# Designing a minibinder against an NTF2 family protein

A tryptophan sits among the aromatic side chains lining a pocket in our target, a nuclear transport factor 2 family protein from Cyclobacteriaceae. Our 65-residue helical binder starts with its tail in that pocket. All structures and binding outcomes here come from computed models, with nothing measured.

The target: MFKYAFLCLIILGFCQCAGPGTQNSTSKEDILSIEQKRFKAIVDRDVSHLEAVMADDLYYLHSNGEVDTKESYIKSIADGSRAYDDISIDDAEIRIYDNTAIINGICTYYRKHPDGSPNNLRLKYTNVYVEIAGDWKMVSWQSLRMDP

The starting binder: MSSQERSRRFLRRKFGREFASVSPYLDEYEENPDSLEDYARAKEAIERMENPELRLLLLRQVYPE

Modelled complex:
Amino acid sequence: MFKYAFLCLIILGFCQCAGPGTQNSTSKEDILSIEQKRFKAIVDRDVSHLEAVMADDLYYLHSNGEVDTKESYIKSIADGSRAYDDISIDDAEIRIYDNTAIINGICTYYRKHPDGSPNNLRLKYTNVYVEIAGDWKMVSWQSLRMDP
Amino acid sequence: MSSQERSRRFLRRKFGREFASVSPYLDEYEENPDSLEDYARAKEAIERMENPELRLLLLRQVYPE
Repeated sequence: MFKYAFLCLIILGFCQCAGPGTQNSTSKEDILSIEQKRFKAIVDRDVSHLEAVMADDLYYLHSNGEVDTKESYIKSIADGSRAYDDISIDDAEIRIYDNTAIINGICTYYRKHPDGSPNNLRLKYTNVYVEIAGDWKMVSWQSLRMDP
Repeated sequence: MSSQERSRRFLRRKFGREFASVSPYLDEYEENPDSLEDYARAKEAIERMENPELRLLLLRQVYPE
């Protein structure tokens, strides 16, 4: 325990001496992690996390053409009218332009029919994040249903 | 038997005539799931239902992601 605290200080000192590199930049892996955490928040009905990661001016264009705001989307999660068993990222391509990150991907929302049989939504989608005051916020979602 | 037919049978068995009142709107929506007008009509019919359990089950079926 004592030597780990001392070692951490030495490591920070040596990192400051590193040459030019990717200092202070958000990676594609960081953006993917944020998206995965947002999907988990939907599944878990974690309203607090959704309020934190969604921008106040979010434009949520659903696969059927309905548009939600941050408030109306989160309300549907909070009251349970929108609920899923799981959400997976099946494919993701991430492009980062300064303070903007664009995800083009395929995801699956797992849900059931009233009789308990699978009723999944598989979607081709775009999601856009913008870094606002040091936090990446979701600003624009659009999707299309993929047929089997 | 399709999963749609099994689900209607389950819902009719559990909720009876209250489900039957919304079934025509669900049928129109399910025949044309890309129609925002048919979706909106089905959603409005569901939202007017008195039974909160049935209303919630059906919203979960018609809501996209």

Names like W141, that tryptophan, always refer to the target, while binder residues go by position. Each variant is compared with the baseline, the best design so far.

## The pocket rim and the binder's tail

Does affinity rise or fall with L to I at position 11, K to E at position 43 and Q to L at position 61? It is predicted to fall sharply. Position 43, in the third helix, loses its salt bridge to E66, and the new glutamate may repel that acid. Leucine at 61 still touches P114 but cannot hydrogen bond to K112 or N119. Position 11 stays against P114.

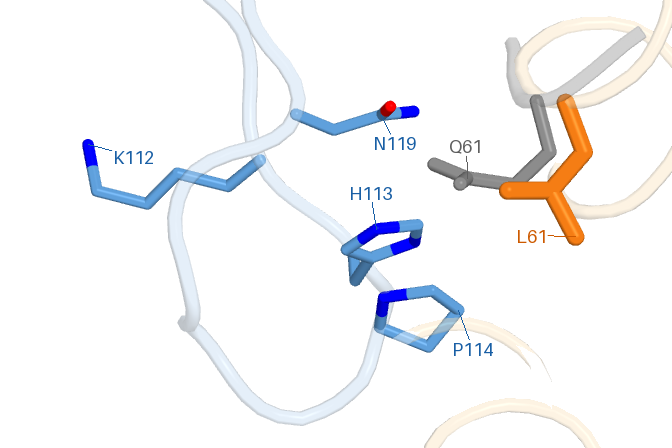
Q to L at position 61 near K112, P114 and N119, with old side chains gray, new ones orange and target residues blue. Dashes in these pictures mark polar contacts in a single prediction; some don't hold up in repeat predictions, and the text doesn't count them.

What happens with L to S at position 59, P to K at position 64 and E to Q at position 65? Predicted binding deteriorates badly, with no reliable placement of the binder. In the baseline, leucine rests on S81, proline lies against H62 and N64, and the terminal glutamate hydrogen bonds to S63, W141 and S143. Any of the three mutations could be responsible.

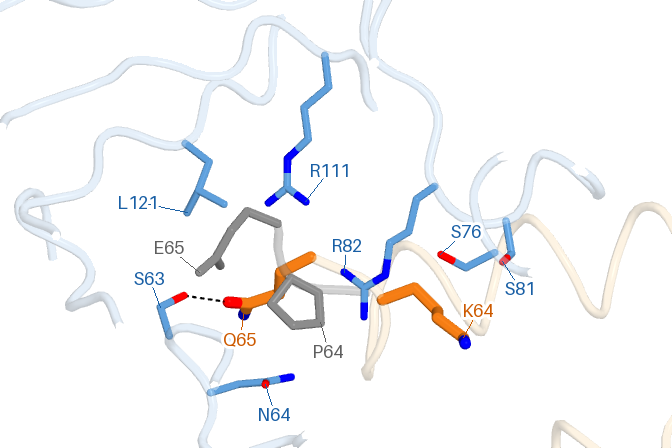
E to Q at position 65 and P to K at position 64, near S63, N64 and R111.

What's the outcome of Q to T at position 61, P to S at position 64 and E to F at position 65? A large modelled reduction. Threonine and serine only graze the target, and phenylalanine leaves the pocket for proline's former place beside H62 and N64. Without the rigid proline, the tail may slip more easily.

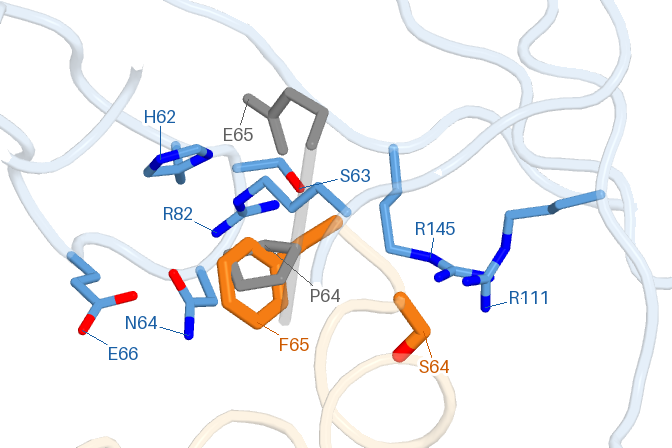
E to F at position 65 and P to S at position 64 near H62 and N64, with the old binder laid onto the new pose.

What should we expect from S to R at position 21, L to I at position 56 and Y to L at position 63? Binding is expected to improve, and this becomes the baseline. Position 21 stays off the interface, isoleucine keeps touching G80 and S81, and leucine replaces tyrosine against S81 and R82. Position 65 gains a backbone hydrogen bond to R82 while position 64 loses one to Y84, so the contacts don't clearly explain the gain.

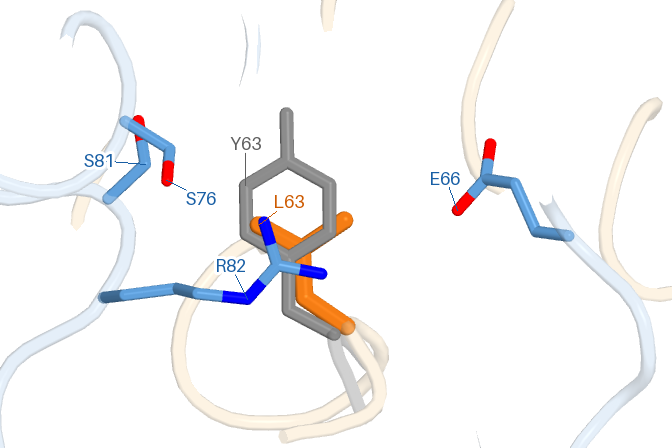
Y to L at position 63, beside S81 and R82.

Does affinity rise or fall with S to V at position 3, R to W at position 6 and R to F at position 60? The prediction is a steep fall, with no trustworthy pose. The first helix gives up side chains that hydrogen bond to S117 and form a salt bridge with D115. Phenylalanine at 60 also cannot make arginine's hydrogen bond to the G80 backbone.

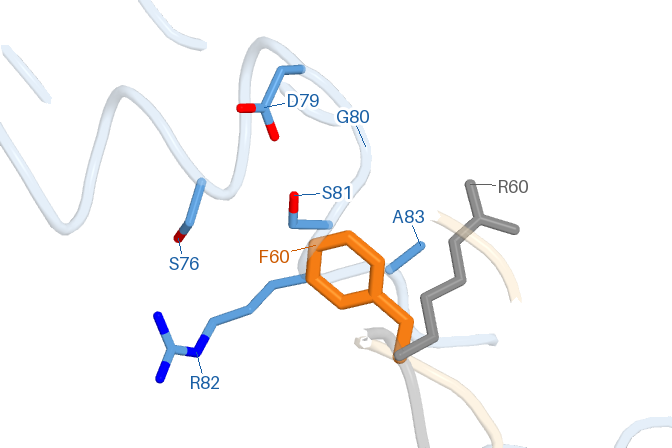
R to F at position 60 near G80, S81 and A83, with the variant laid onto the earlier pose.

## The W141 pocket and its surroundings

What happens with F to M at position 10, Q to Y at position 61 and E to H at position 65? Binding probably stays level in the model. Histidine trades glutamate's side-chain hydrogen bonds for new ones to Y84 and R111. Methionine touches P114 and D115, while tyrosine finds no lasting partner, suggesting that glutamine's bonds at 61 are dispensable.

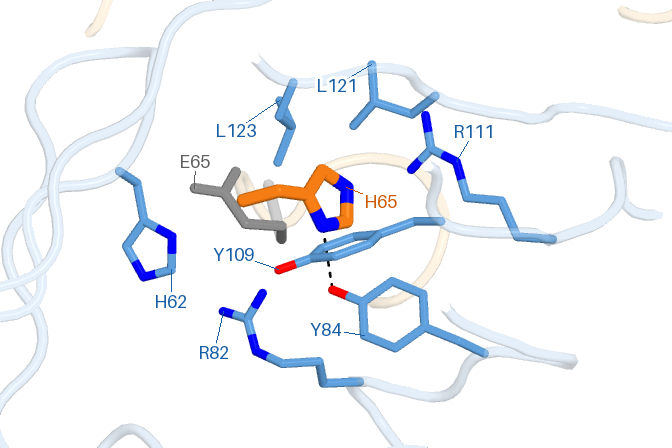
E to H at position 65, among Y84, Y109 and R111.

What's the outcome of F to Y at position 10, Q to M at position 61 and E to L at position 65? No meaningful predicted shift. Positions 10 and 61 both still meet P114. Leucine nestles among Y84, Y109, L121 and L123, while its backbone hydrogen bonds to H62, W141 and S143. As the last residue, it has a free carboxylate that may stand in for glutamate's side chain.

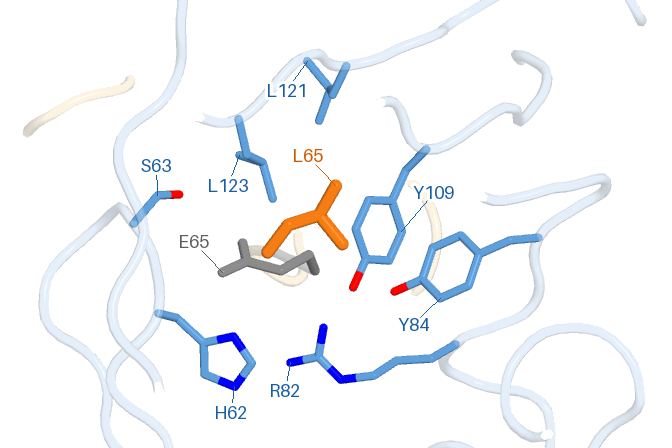
E to L at position 65, among Y84, Y109, L121 and L123.

What should we expect from S to Y at position 3, L to Q at position 59 and E to L at position 65? Binding is expected to weaken. The terminal leucine sits as it did in the previous variant, which points toward the other mutations. Tyrosine loses the hydrogen bond to S117 and the first helix loosens around D115, while glutamine puts a polar group where leucine covered S81.

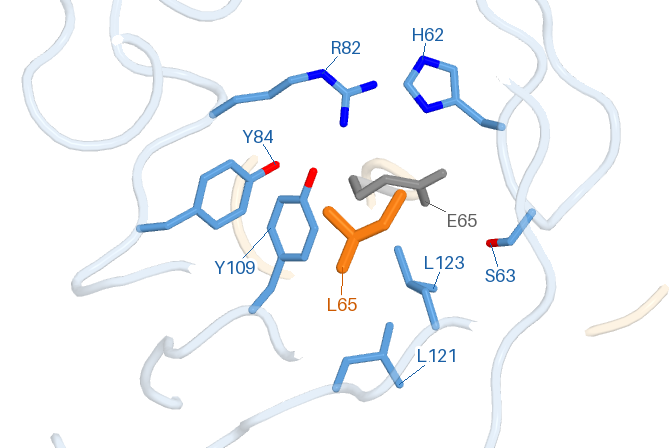
E to L at position 65, with H62, Y84, Y109 and L123.

Does affinity rise or fall with S to P at position 3, F to K at position 10 and P to R at position 64? It is predicted to fall heavily, and the binder's placement becomes uncertain. Flexible, positive side chains replace the rings that lay against P114 and against H62 and N64. Losing the tail's proline is again a suspect.

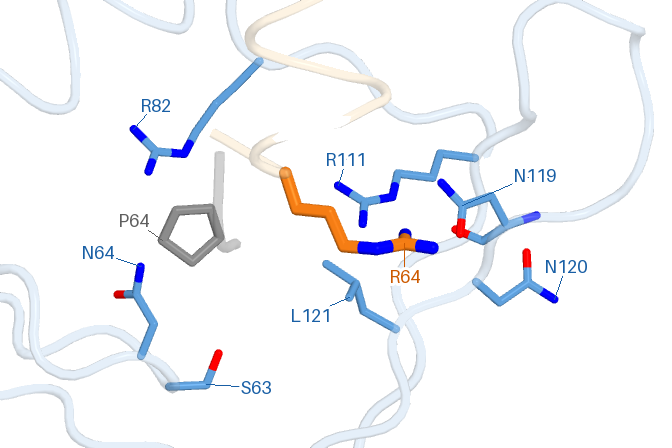
P to R at position 64 near N64, R82 and R111, with the variant laid onto the earlier pose.

What happens with S to P at position 3, L to K at position 63 and E to I at position 65? Modelled binding holds roughly steady. Isoleucine fills the pocket much as leucine did, and lysine keeps contact with S81 and R82 despite sharing the arginine's charge. Proline still touches H113, so it is unlikely to explain the previous result alone.

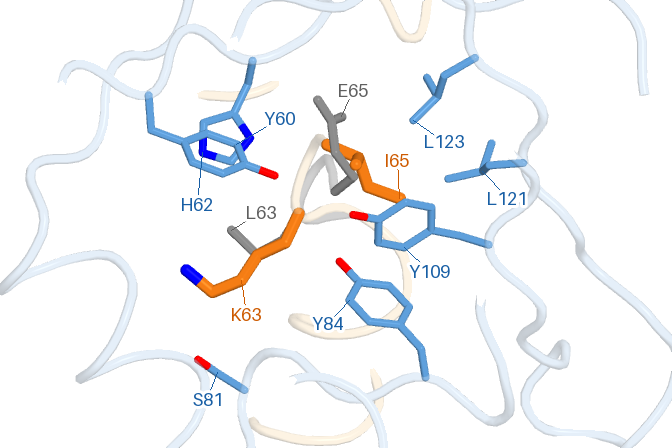
E to I at position 65 and L to K at position 63, near S81, Y84 and Y109.

## The loops around the pocket

What's the outcome of R to K at position 48, I to L at position 56 and R to Q at position 60? Little predicted change. Position 48 is off the interface, and leucine at 56 keeps G80 but loses S81. Glutamine preserves the hydrogen bonds to G80, S81 and R111 without placing a positive charge near R45. Position 60 may need a hydrogen bond donor more than a charge.

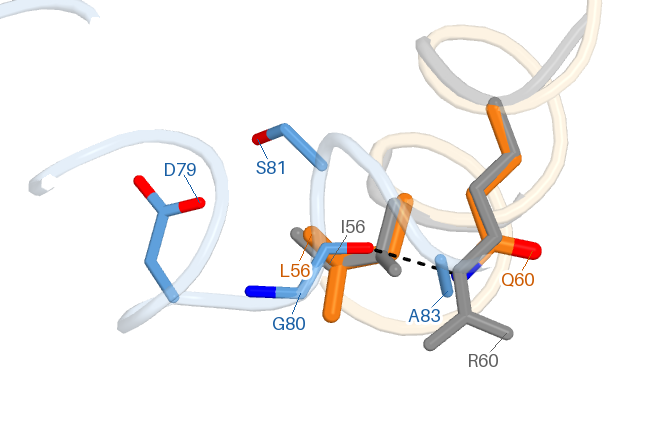
R to Q at position 60 and I to L at position 56, beside G80, S81 and A83.

What should we expect from L to V at position 11, Y to H at position 39 and P to Y at position 64? Much weaker binding is expected. Valine still reaches P114, but the shorter histidine loses tyrosine's hydrogen bond to E66. At 64, the new ring leaves H62 and reaches toward L121 and R145, and position 65 loses its backbone bond to R82.

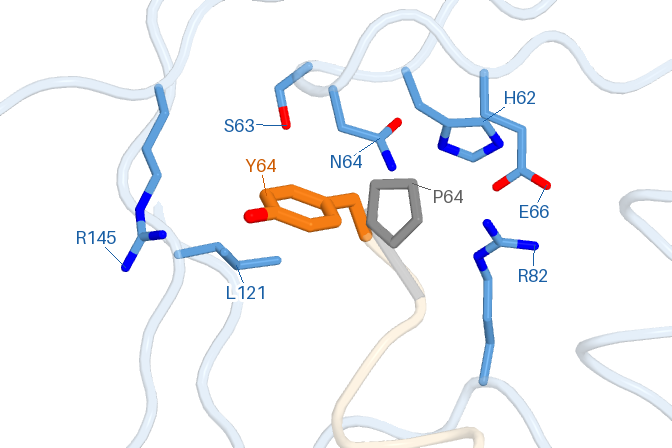
P to Y at position 64, near H62, N64, L121 and R145.

Does affinity rise or fall with S to P at position 3, F to L at position 10 and L to I at position 57? It is predicted to rise, and these mutations join the baseline. Proline gives up the S117 hydrogen bond but stays against H113, now alongside position 4. Position 10 moves from P114 to D115, and isoleucine just brushes P114. Proline often suits the start of a helix, though no mutation here can take sole credit.

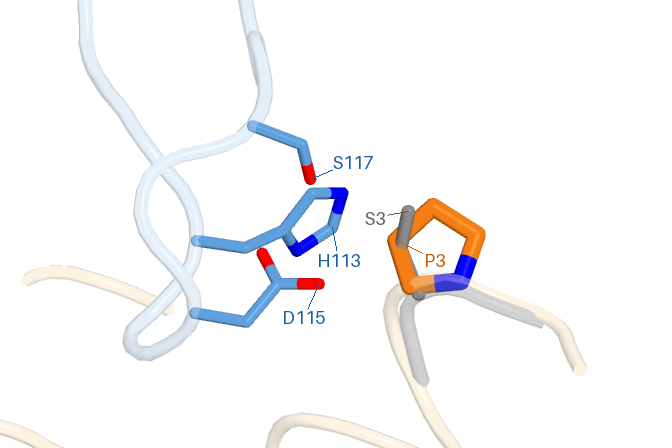
S to P at position 3, near H113, D115 and S117.

What happens with Q to Y at position 4, L to Y at position 59 and L to D at position 63? Predicted binding worsens greatly, leaving no dependable pose. Position 4 had touched H113, and both leucines lay against S81. Tyrosine may crowd that loop, and aspartate offers little nonpolar surface, even if its charge complements R82.

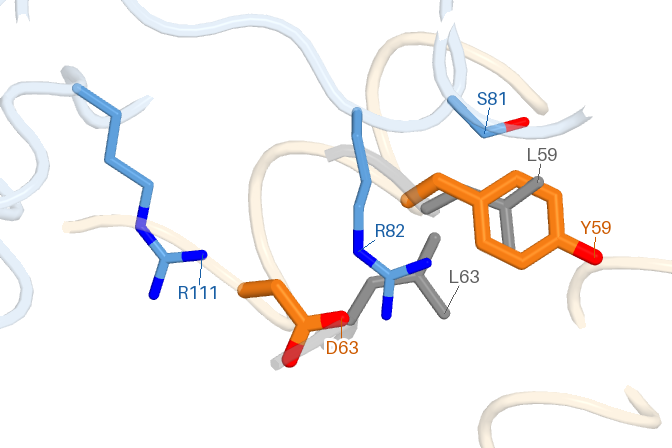
L to D at position 63 and L to Y at position 59 near S81 and R82, with the variant laid onto the earlier pose.

What's the outcome of R to K at position 6, L to A at position 36 and E to K at position 65? A large predicted reduction. Position 6 loses its salt bridge to D115, and alanine no longer reaches N64. Lysine at 65 enters the pocket but lies close to the positive R111, a likely penalty.

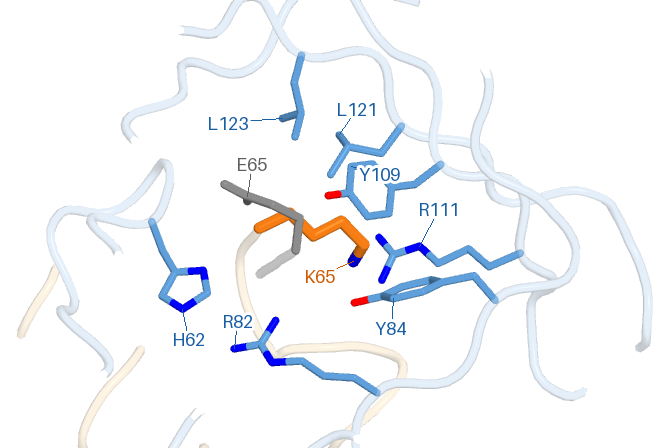
E to K at position 65, among Y84, Y109 and R111.

What should we expect from R to M at position 60, L to M at position 63 and P to K at position 64? Binding is expected to drop steeply, with no convincing pose. Methionine at 63 is a mild substitute against S81 and R82, so the likelier causes are losing the donor to G80 and the proline beside H62.

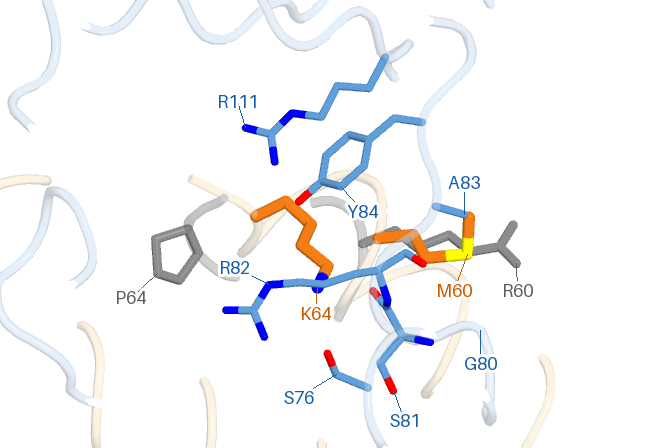
P to K at position 64 and R to M at position 60 near G80, S81 and R82, with the variant laid onto the earlier pose.

Does affinity rise or fall with S to Y at position 7, L to F at position 36 and L to K at position 63? It is predicted to fall. Tyrosine touches H113 and P114 but loses serine's hydrogen bond to the D115 backbone, and position 36 shifts from N64 to G65 and E66. Lysine gains a hydrogen bond to S81 while sitting near the positive R82. It was tolerated earlier, so the other mutations may matter more.

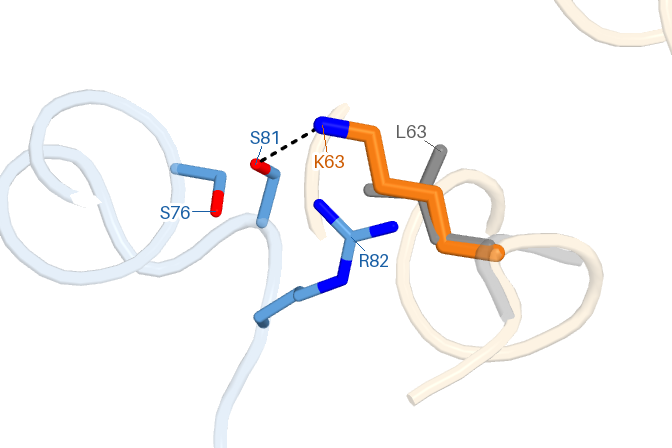
L to K at position 63, beside S81 and R82.

## What this target wants

The best design is predicted to bind far better than the start. It carries proline at 3, leucine at 10 and 63, arginine at 21, and isoleucine at 56 and 57.

Its sequence: MSPQERSRRLLRRKFGREFARVSPYLDEYEENPDSLEDYARAKEAIERMENPELRIILLRQVLPE

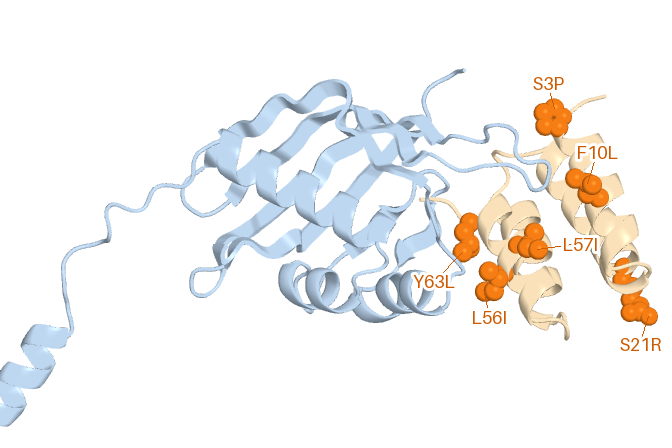
The final complex, with the target pale blue, the binder pale orange and side chains that differ from the start as orange spheres.

Mutations always came in groups, so these preferences are inferences. The predictions favor a tail with leucine at 63, proline at 64 and a last residue that sits in the W141 pocket. Glutamate, histidine, leucine and isoleucine all appear acceptable at 65.

Along the S81 loop, they favor aliphatic side chains at 56 and 59 and a hydrogen bond donor, arginine or glutamine, at 60. In the third helix, they favor leucine at 36 against N64, with tyrosine at 39 and lysine at 43 engaging E66. In the first, they favor arginine at 6 and serine at 7 for D115, and leucine at 11 against P114. Positions 10 and 61 are more forgiving.

The models argue against lysine at 65, a nonpolar residue at 60 and breaking the bonds to E66 or D115. Above all, they favor keeping proline at 64, since every variant that replaces it is predicted to bind far worse.